# Designing an antibody Fv against a NifB/NifX-related protein

The target was a bacterial protein related to the nitrogenase molybdenum-iron cofactor biosynthesis proteins NifB and NifX.

Target sequence: MKIAIPLVHGKLSQHFGHCEEFVLLEIGADNKSIAGKSLHQPPAHEPGVLPRWLGELGADVIIAGGMGRRAQDLFTDNGIKVVVGAAAEAPEKLVTDYLQNTLVVGENYCDH

Starting Fv, numbered sequentially along each chain: VH: QVQLVESGPGRVKPSQTLSLTCTVSGDSSNNNFDSLNWIRQPAGKELEWIGRIDNGGKTDYNPSLKSRVTISVDRSKNEFSLTLNSVTAADTAVYFCGRPLNLRYFGYWGQGTLVTVSS VL: AIQMTQSPSTLSASVGDRVTITCRASQDVLKRLAWYQQKPGKAPKLLIYDIKTLFSGVPTRFSGSGSGTEFTLTISSLQPDDFASYYCQQSLRGITFGRGTKVEIK

Here is the predicted structure of the unmutated complex.
């Protein structure tokens, strides 16, 4: 399983479309640990491009701060479960909390 | 070791509602990517995914069944329910509950329960 | 909905044969493809996921391959325990199974 997180300055970018890079964290066979990490430069930000690109990279989940409903639908269409409202934390902490079902999420500020 | 056990009536009359329960026992991993799925198979025919309910209570249904199906959970009993309305003979099948390894693939299956729709 | 076309529907083979089963998706499934084995009166068993990853305890004579829309399950040397039905599954959007391939003794 691979979890994608948009990053700015090494922490979750609050808007997925305004990030410097994406990290993909690979989850170990135990479904409890991080087995790998890769950093990716996103392509040009156009409608549908990021969801397709992350789907092709094998992302199963995206953890984001804010994401509009249309963008959420495009991620789902590319086989990516969407988690919105996460705080600007380190990606390893966000993923560890997600795997333990202890990730606290706020409201999606981009829900419009 | 996770065990999944389907239970419910073996026979349902046409136009009535089919109701099944899946009881999950053993290790209960409560991850955000966990789900309980219902799958059915008519005798000698294809497997058909009915739908799922995830750990957050979000449901996702096969479009061909969506108007008739409800999947729910009673977390106090660790029981998952399937309700299929307005059944016909075409709904006669073995019904399985299934739990994925991760979001996508069924590593754990119940033994299945036959439901016959007949008058 | 993503359709899965599986071939052949029935295959007759002998112990020791190399068996090949094909699955075609109506669109790219982005590697979200699995194979199951099912014996009569029993629940399916997961064999392979993510196109080519063997599930725990599955014999290495089973292998998966393919990309995009076309996928293959191979049994390199058929054993008596391998006479069963085989199903492919996509999980990109919802879940769709192929119609199955029955592998029968020749």
């Amino acid at each position: 399983m691979k979890i994608a997180i948009p990053l700015v300055h090494g922490k979750l970018s609050q808007h997925f479309g305004h990030c410097e890079e994406f990290v993909l964290l690979e989850i170990g066979a135990d479904n409890k640990s991080i087995a790998g990490k890769s950093l990716h430069q996103p392509p040009a930000h156009e409608p549908g491009v990021l969801p397709r690109w992350l789907g092709e990279l094998g992302a199963d989940v995206i953890i984001a701060g804010g994401m509009g409903r249309r963008a959420q639908d495009l991620f789902t269409d590319n086989g990516i479960k969407v988690v919105v409202g996460a705080a600007a934390e380190a990606p390893e902490k966000l993923v560890t909390d997600y795997l333990q079902n202890t990730l606290v999420v706020g409201e999606n500020y981009c829900d419009h | 070791q996770v065990q999944l056990v389907e239970s419910g009536p073996g026979r349902v009359k046409p136009s009535q509602t089919l109701s099944l329960t899946c009881t999950v026992s053993g290790d209960s991993s409560n991850n955000n990517f966990d789900s309980l799925n219902w799958i059915r198979q008519p005798a000698g025919k294809e497997l058909e995914w009915i739908g799922r309910i995830d750990n957050g209570g979000k449901t996702d249904y096969n479009p061909s069944l969506k108007s008739r199906v409800t999947i729910s959970v009673d977390r106090s009993k660790n029981e998952f329910s399937l309700t299929l309305n307005s059944v016909t003979a075409a709904d006669t099948a073995v019904y399985f509950c299934g739990r994925p390894l991760n979001l996508r693939y069924f590593g754990y299956w119940g033994q299945g329960t036959l439901v016959t729709v007949s008058s | 909905a993503i359709q899965m076309t599986q071939s052949p529907s029935t295959l007759s083979a002998s112990v020791g044969d190399r068996v090949t089963i094909t699955c075609r998706a109506s669109q790219d499934v982005l590697k979200r493809l699995a194979w199951y084995q099912q014996k009569p009166g029993k629940a399916p068993k997961l064999l392979i996921y993510d196109i080519k990853t063997l599930f725990s305890g599955v014999p290495t004579r089973f292998s998966g391959s393919g990309s995009g829309t076309e996928f293959t399950l191979t049994i390199s040397s058929l054993q008596p325990d391998d006479f069963a039905s085989y199903y492919c599954q996509q999980s990109l959007r919802g879940i769709t199974f192929g119609r199955g391939t029955k592998v029968e003794i020749k």

All structures here were modelled, so every effect on binding is a prediction, not a measurement.

## The VL loops, CDR-H1 and CDR-H3

The first variant, VL L33→F + K52→S + I95→A, raised predicted affinity and became the incumbent, the best design so far. None of these positions touched the target steadily before or after, and VH L101 lost a backbone hydrogen bond to target N31. The contacts did not explain the gain, though an indirect effect on loop shape was possible.

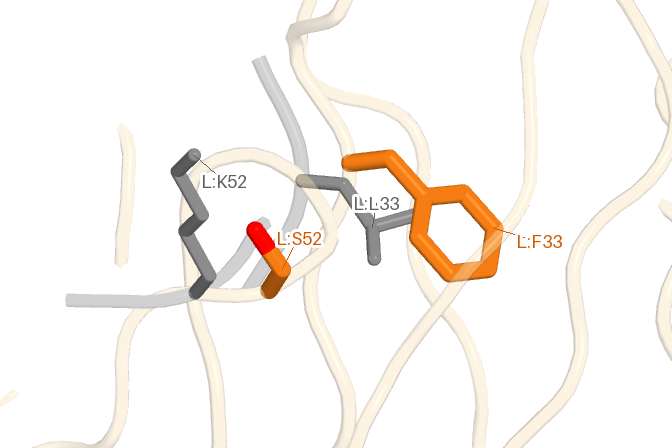
VL L33→F and K52→S, with no target residue near enough to draw; close-ups show old side chains in gray, new ones in orange and target residues in blue. Here and below, any dashes link polar atoms that lie close in one sampled model; the text counts only contacts that most of the models share.

With VH N30→Q + VH F33→Y + VL L92→Y, predicted binding was much weaker. VH Q30 made a backbone hydrogen bond to target N101, where the asparagine had only grazed L99 and Q100. VH Y33 added target Y98 to its packing on M1, N31 and L99, while VL Y92 hydrogen-bonded to target N78 and reached G79. Elsewhere, VH N32 lost its bond to the target Y98 backbone, and VL L30 left target N78. No mutation could be singled out, but the added contacts had not improved the design.

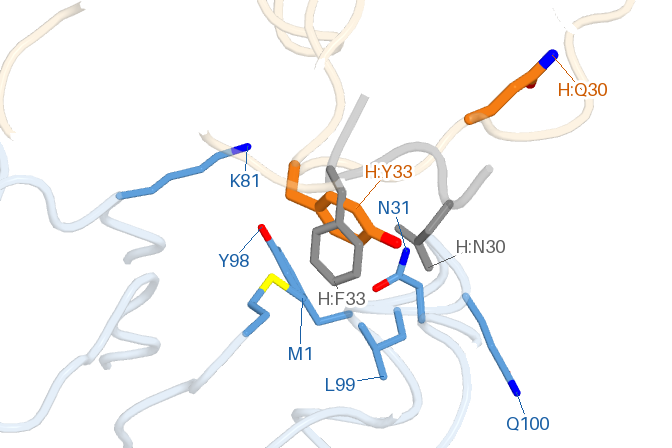
VH F33→Y and N30→Q beside target M1, N31, Y98, L99 and Q100.

Computed binding went down sharply with VH N30→I + VL L30→F. VL L30 had rested against target R52, G55 and N78, whereas VH N30 had been marginal. The variant had no reliable bound structure, so crowding by the phenyl ring was only a conjecture.

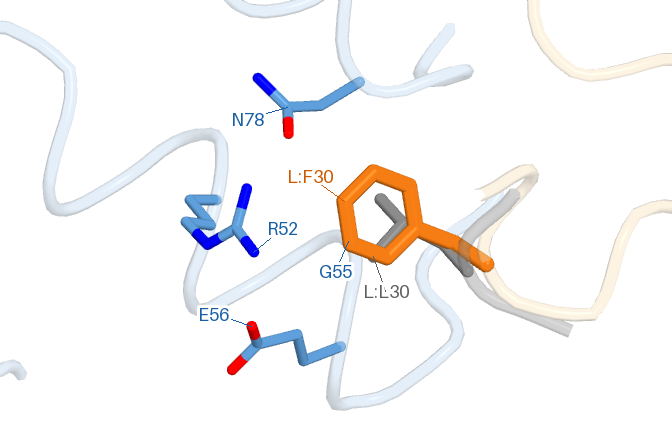
VL L30→F with target R52, G55, E56 and N78.

VH R104→G + VL L92→I made the Fv far less likely to bind, by the model. In the incumbent, VH R104 formed a salt bridge with target D60 and a hydrogen bond to the G79 backbone, and VL L92 lay against target N78. Glycine could supply neither polar interaction, but no dependable pose emerged, and the two effects could not be separated here.

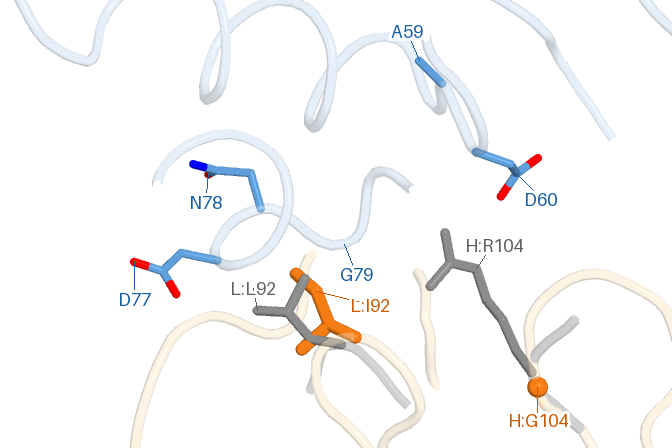
VL L92→I and VH R104→G, laid onto the incumbent's pose near target D60, N78 and G79.

## CDR-H2 and the surrounding loops

Predicted binding was stronger with VH K58→D + L103→Y, which became the incumbent. VH K58 had made no steady contact, but the aspartate formed a salt bridge with K81, on a target strand. VH Y103 covered target M1 and D60 as the leucine had. The pose shifted: VH D54 also paired with target K81, VH N55 made a backbone hydrogen bond to target N101, and VL L92 reached target G79. Meanwhile, VH N32 left target Y98 and VH F33 left target N31. Reversing a positive charge near a lysine plausibly helped, although the tyrosine may have shared the credit.

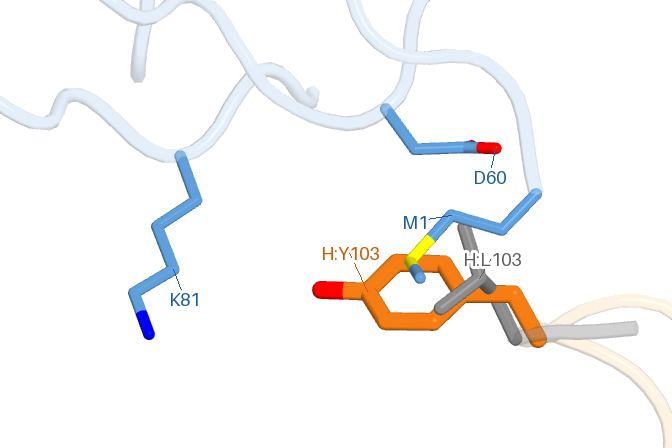
VH L103→Y with target M1, D60 and K81, the old binder laid onto the new pose.

VL L92→Y alone lowered predicted affinity greatly. The tyrosine met the same target residues as the leucine, N78 and G79, but the pose moved. VH N55 lost its bond to target N101 and VL L30 came away from target R52, while VH N32 and F33 gained packing. The ring may have been too bulky to fit without displacing the Fv, which could also have hurt the earlier variant containing it.

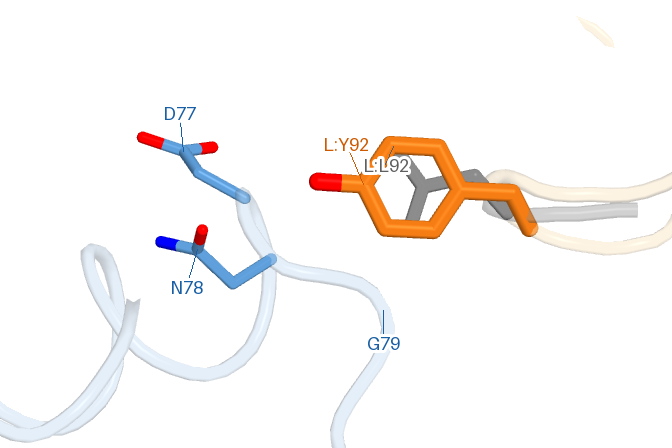
VL L92→Y against target D77, N78 and G79.

With VH N55→H, computed binding went up, and the mutation was carried forward. The asparagine had made hydrogen bonds involving the backbone at target L99 and N101. Histidine instead bonded to the target Y98 backbone and packed against Y98 and L99, while VH F33 regained target N31. An imidazole offers both a flat face and polar nitrogens, which probably suited this helix end, with its hydrophobic side chains and accessible backbone.

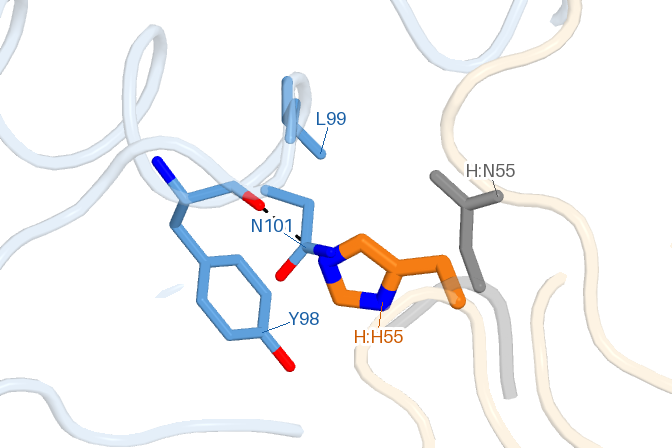
VH N55→H beside target Y98, L99 and N101.

VH F33→G left predicted affinity about the same, and the incumbent stayed. The phenyl ring had lain against target M1, N31 and L99, and glycine kept none of that contact. This conspicuous packing apparently contributed little on balance.

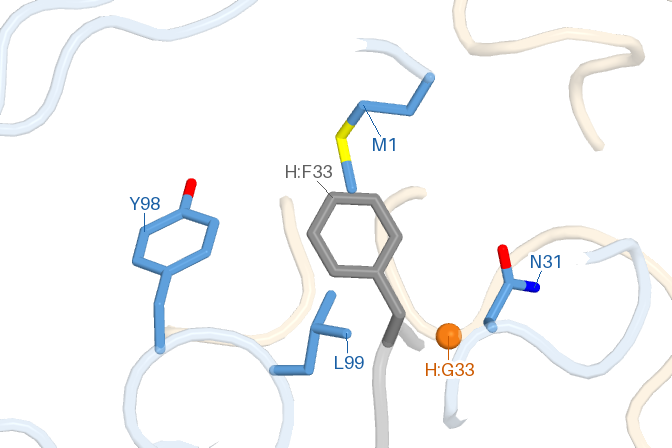
VH F33→G with target M1, N31, Y98 and L99.

Predicted binding was essentially unchanged by VH G56→L, which was not kept. The glycine had only brushed target N101, whereas leucine packed against both Y98 and N101. There was evidently room for a side chain here, but filling it brought no clear benefit.

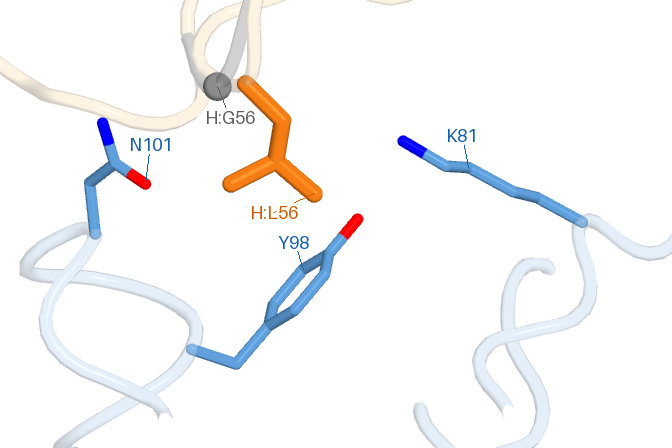
VH G56→L near target K81, Y98 and N101.

## CDR-H3 and the target D60 loop

VH R104→G on its own made predicted binding far weaker. The arginine's links to target D60 and the G79 backbone were removed, and the model could not place the Fv with confidence. A long, positive side chain able to reach both a carboxylate and a backbone carbonyl appeared central to the interface. Its loss could by itself have accounted for the earlier result with VL L92→I.

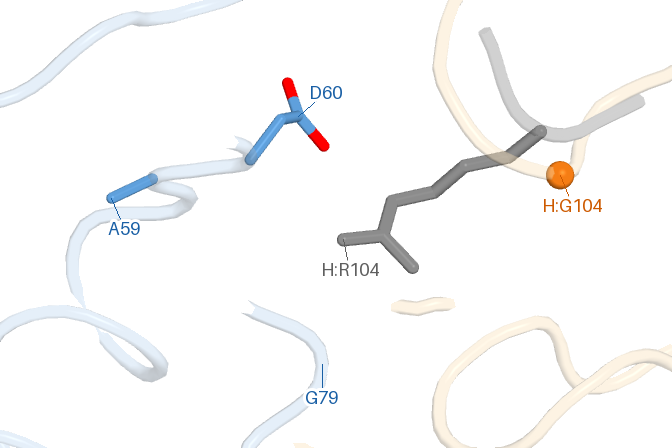
VH R104→G with target A59, D60 and G79.

Computed binding also fell steeply with VH Y103→D. The tyrosine had covered target M1 and D60, but the short aspartate scarcely reached M1. The likely costs were lost packing and a negative charge next to target D60. Leucine and tyrosine, both larger and uncharged, had each packed here.

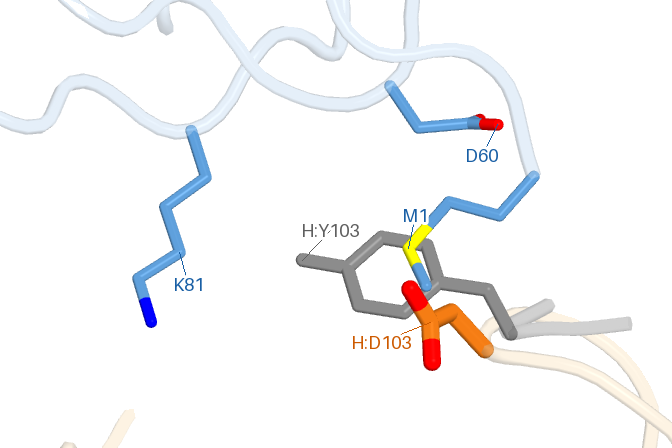
VH Y103→D near target M1, D60 and K81.

## VL and the target helices

The variant VL L30→D + R93→Y was much less likely to bind, by the model. VL L30 had packed on target R52 and G55, and VL R93 had lain along target D77 and formed a salt bridge with it. The mutations removed a nonpolar side chain and a complementary charge together, and with no credible pose the loss could not be divided between them.

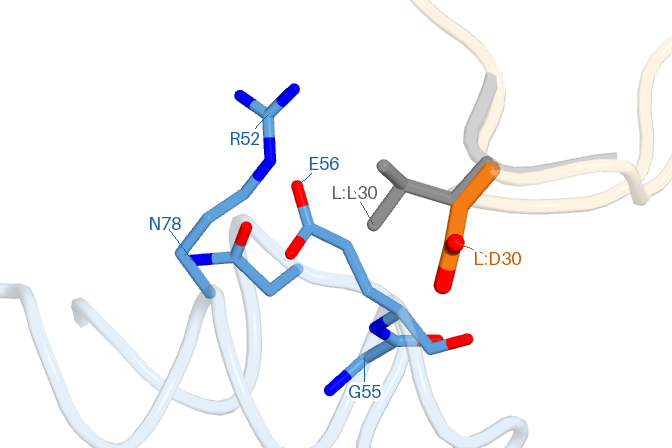
VL L30→D, laid onto the incumbent's pose beside target R52, G55, E56 and N78.

Predicted affinity was lower with VL L30→Q. Glutamine only skimmed target R52, G55, E56 and N78. VL R32 lost its hydrogen bond to the target G55 backbone while gaining a salt bridge with D60, and VL L92 left target G79. Leucine probably fitted the flat patch that a glycine leaves on a helix, a reading consistent with the variants carrying polar aspartate or bulky phenylalanine here.

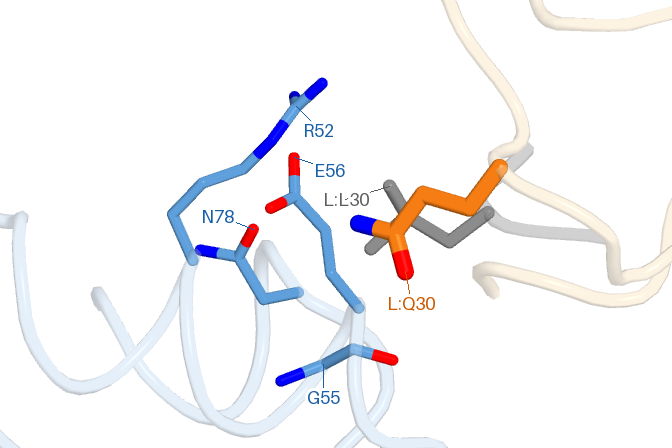
VL L30→Q with target R52, G55, E56 and N78.

## CDR-H1, CDR-H2 and CDR-L2

VH L36→W + G56→L gave about the same computed binding as the incumbent and was not adopted. VH position 36 had no steady target contact with either residue. VH L56 again packed on target Y98 and N101, and VH F33 picked up target I27, but the extra packing made no appreciable difference.

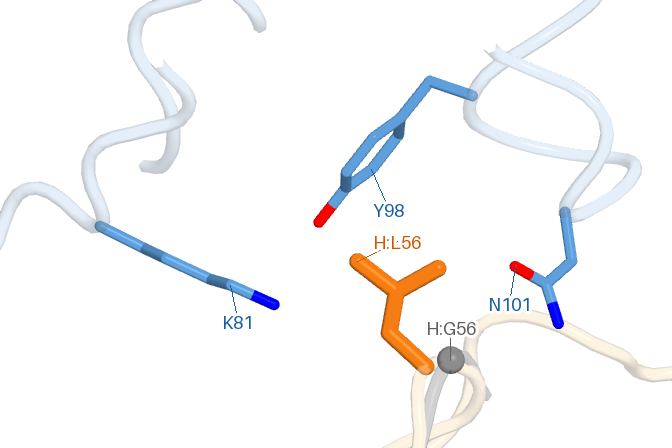
VH G56→L beside target K81, Y98 and N101.

With VH L36→W + VL F55→L, predicted affinity again held level, and the incumbent remained. Neither position engaged the target before or after, and VL R32 lost its packing on target G58. Both substitutions kept hydrophobic character away from the contact surface, which may explain why they were tolerated.

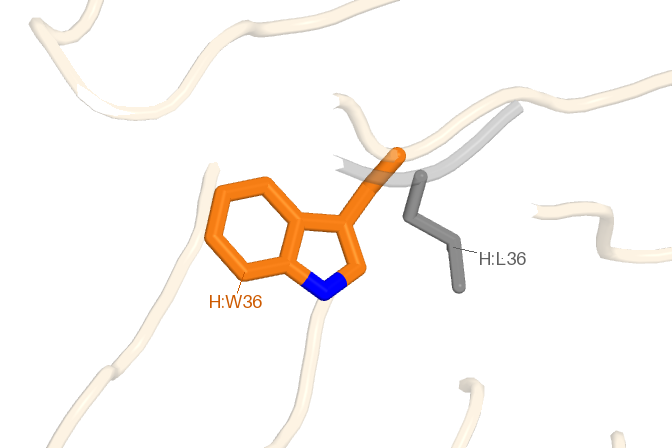
VH L36→W, with no target residue close enough to draw.

VH D58→T weakened predicted binding. The aspartate's salt bridge with target K81 gave way to a glancing contact from the neutral threonine. This single mutation supported the inference that a negative charge here was useful in itself, beyond merely replacing the original lysine.

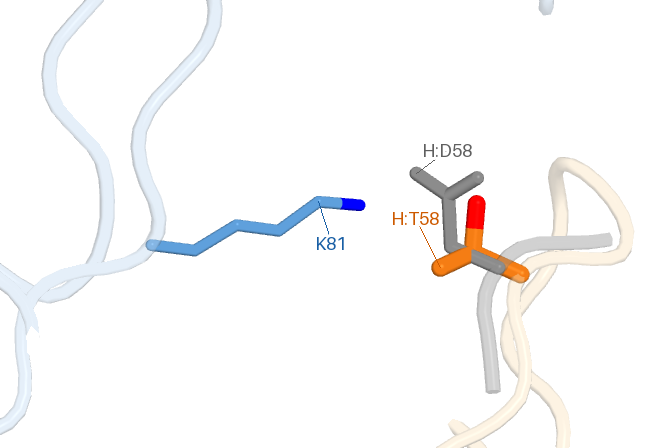
VH D58→T facing target K81.

## CDR-L1 and CDR-L3

Computed binding went down with VL D28→Y + L92→H + R93→K. VL D28 had formed a salt bridge with target R52, whereas the tyrosine only grazed E56. VL H92 kept target N78, lost G79 and bonded to the D77 backbone, and VL K93 preserved the packing and salt bridge with target D77. VL L30 left target R52, and VL R32 moved from target G55 and G58 toward N78 and G79. A loosened hold on the R52 helix was a plausible cause, but none of these mutations was tested alone.

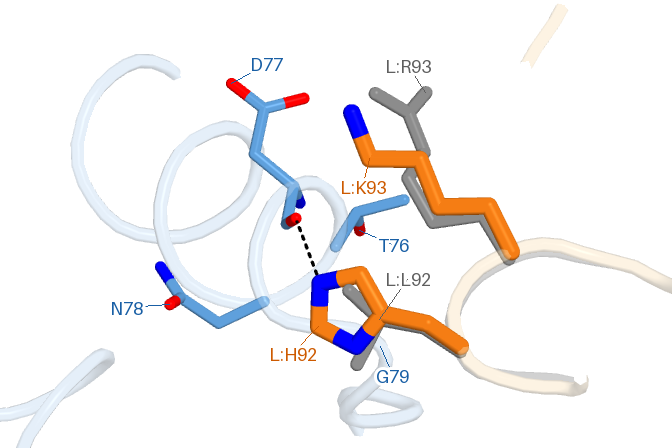
VL L92→H and R93→K with target T76, D77, N78 and G79.

## What the target wants from a binder

The best design carried VL L33→F + K52→S + I95→A and VH N55→H + K58→D + L103→Y. Its predicted binding was far stronger than that of the starting Fv, and its interface was modelled with confidence.

Final Fv: VH: QVQLVESGPGRVKPSQTLSLTCTVSGDSSNNNFDSLNWIRQPAGKELEWIGRIDHGGDTDYNPSLKSRVTISVDRSKNEFSLTLNSVTAADTAVYFCGRPLNYRYFGYWGQGTLVTVSS VL: AIQMTQSPSTLSASVGDRVTITCRASQDVLKRFAWYQQKPGKAPKLLIYDISTLFSGVPTRFSGSGSGTEFTLTISSLQPDDFASYYCQQSLRGATFGRGTKVEIK

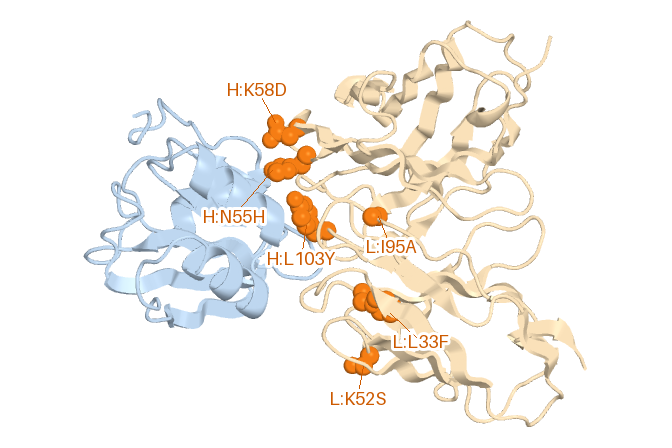
The final complex, with the target in pale blue, the binder in pale orange and side chains that differ from the start as orange spheres.

The predictions favored complementary charges. The clearest cases were arginine at VH 104, reaching target D60 and the G79 backbone, and aspartate at VH 58, joining VH D54 at target K81. VL D28 paired with target R52, VL R93 with target D77, and VL R32 with the target backbone at G55 and A59, although none of these was tested in isolation.

Between the charges, the predictions favored a close fit: leucine at VL 30 against target R52 and G55, leucine at VL 92 against target N78 and G79, a large uncharged residue at VH 103 over target M1 and D60, and histidine at VH 55 against target Y98 and L99. Packing at VH 33 and VH 56 mattered little. The changes to avoid, by the model, were removing the charge at VH 104 or VH 58, placing an acid at VH 103 beside target D60, making VL 30 polar, and enlarging VL 92 to tyrosine.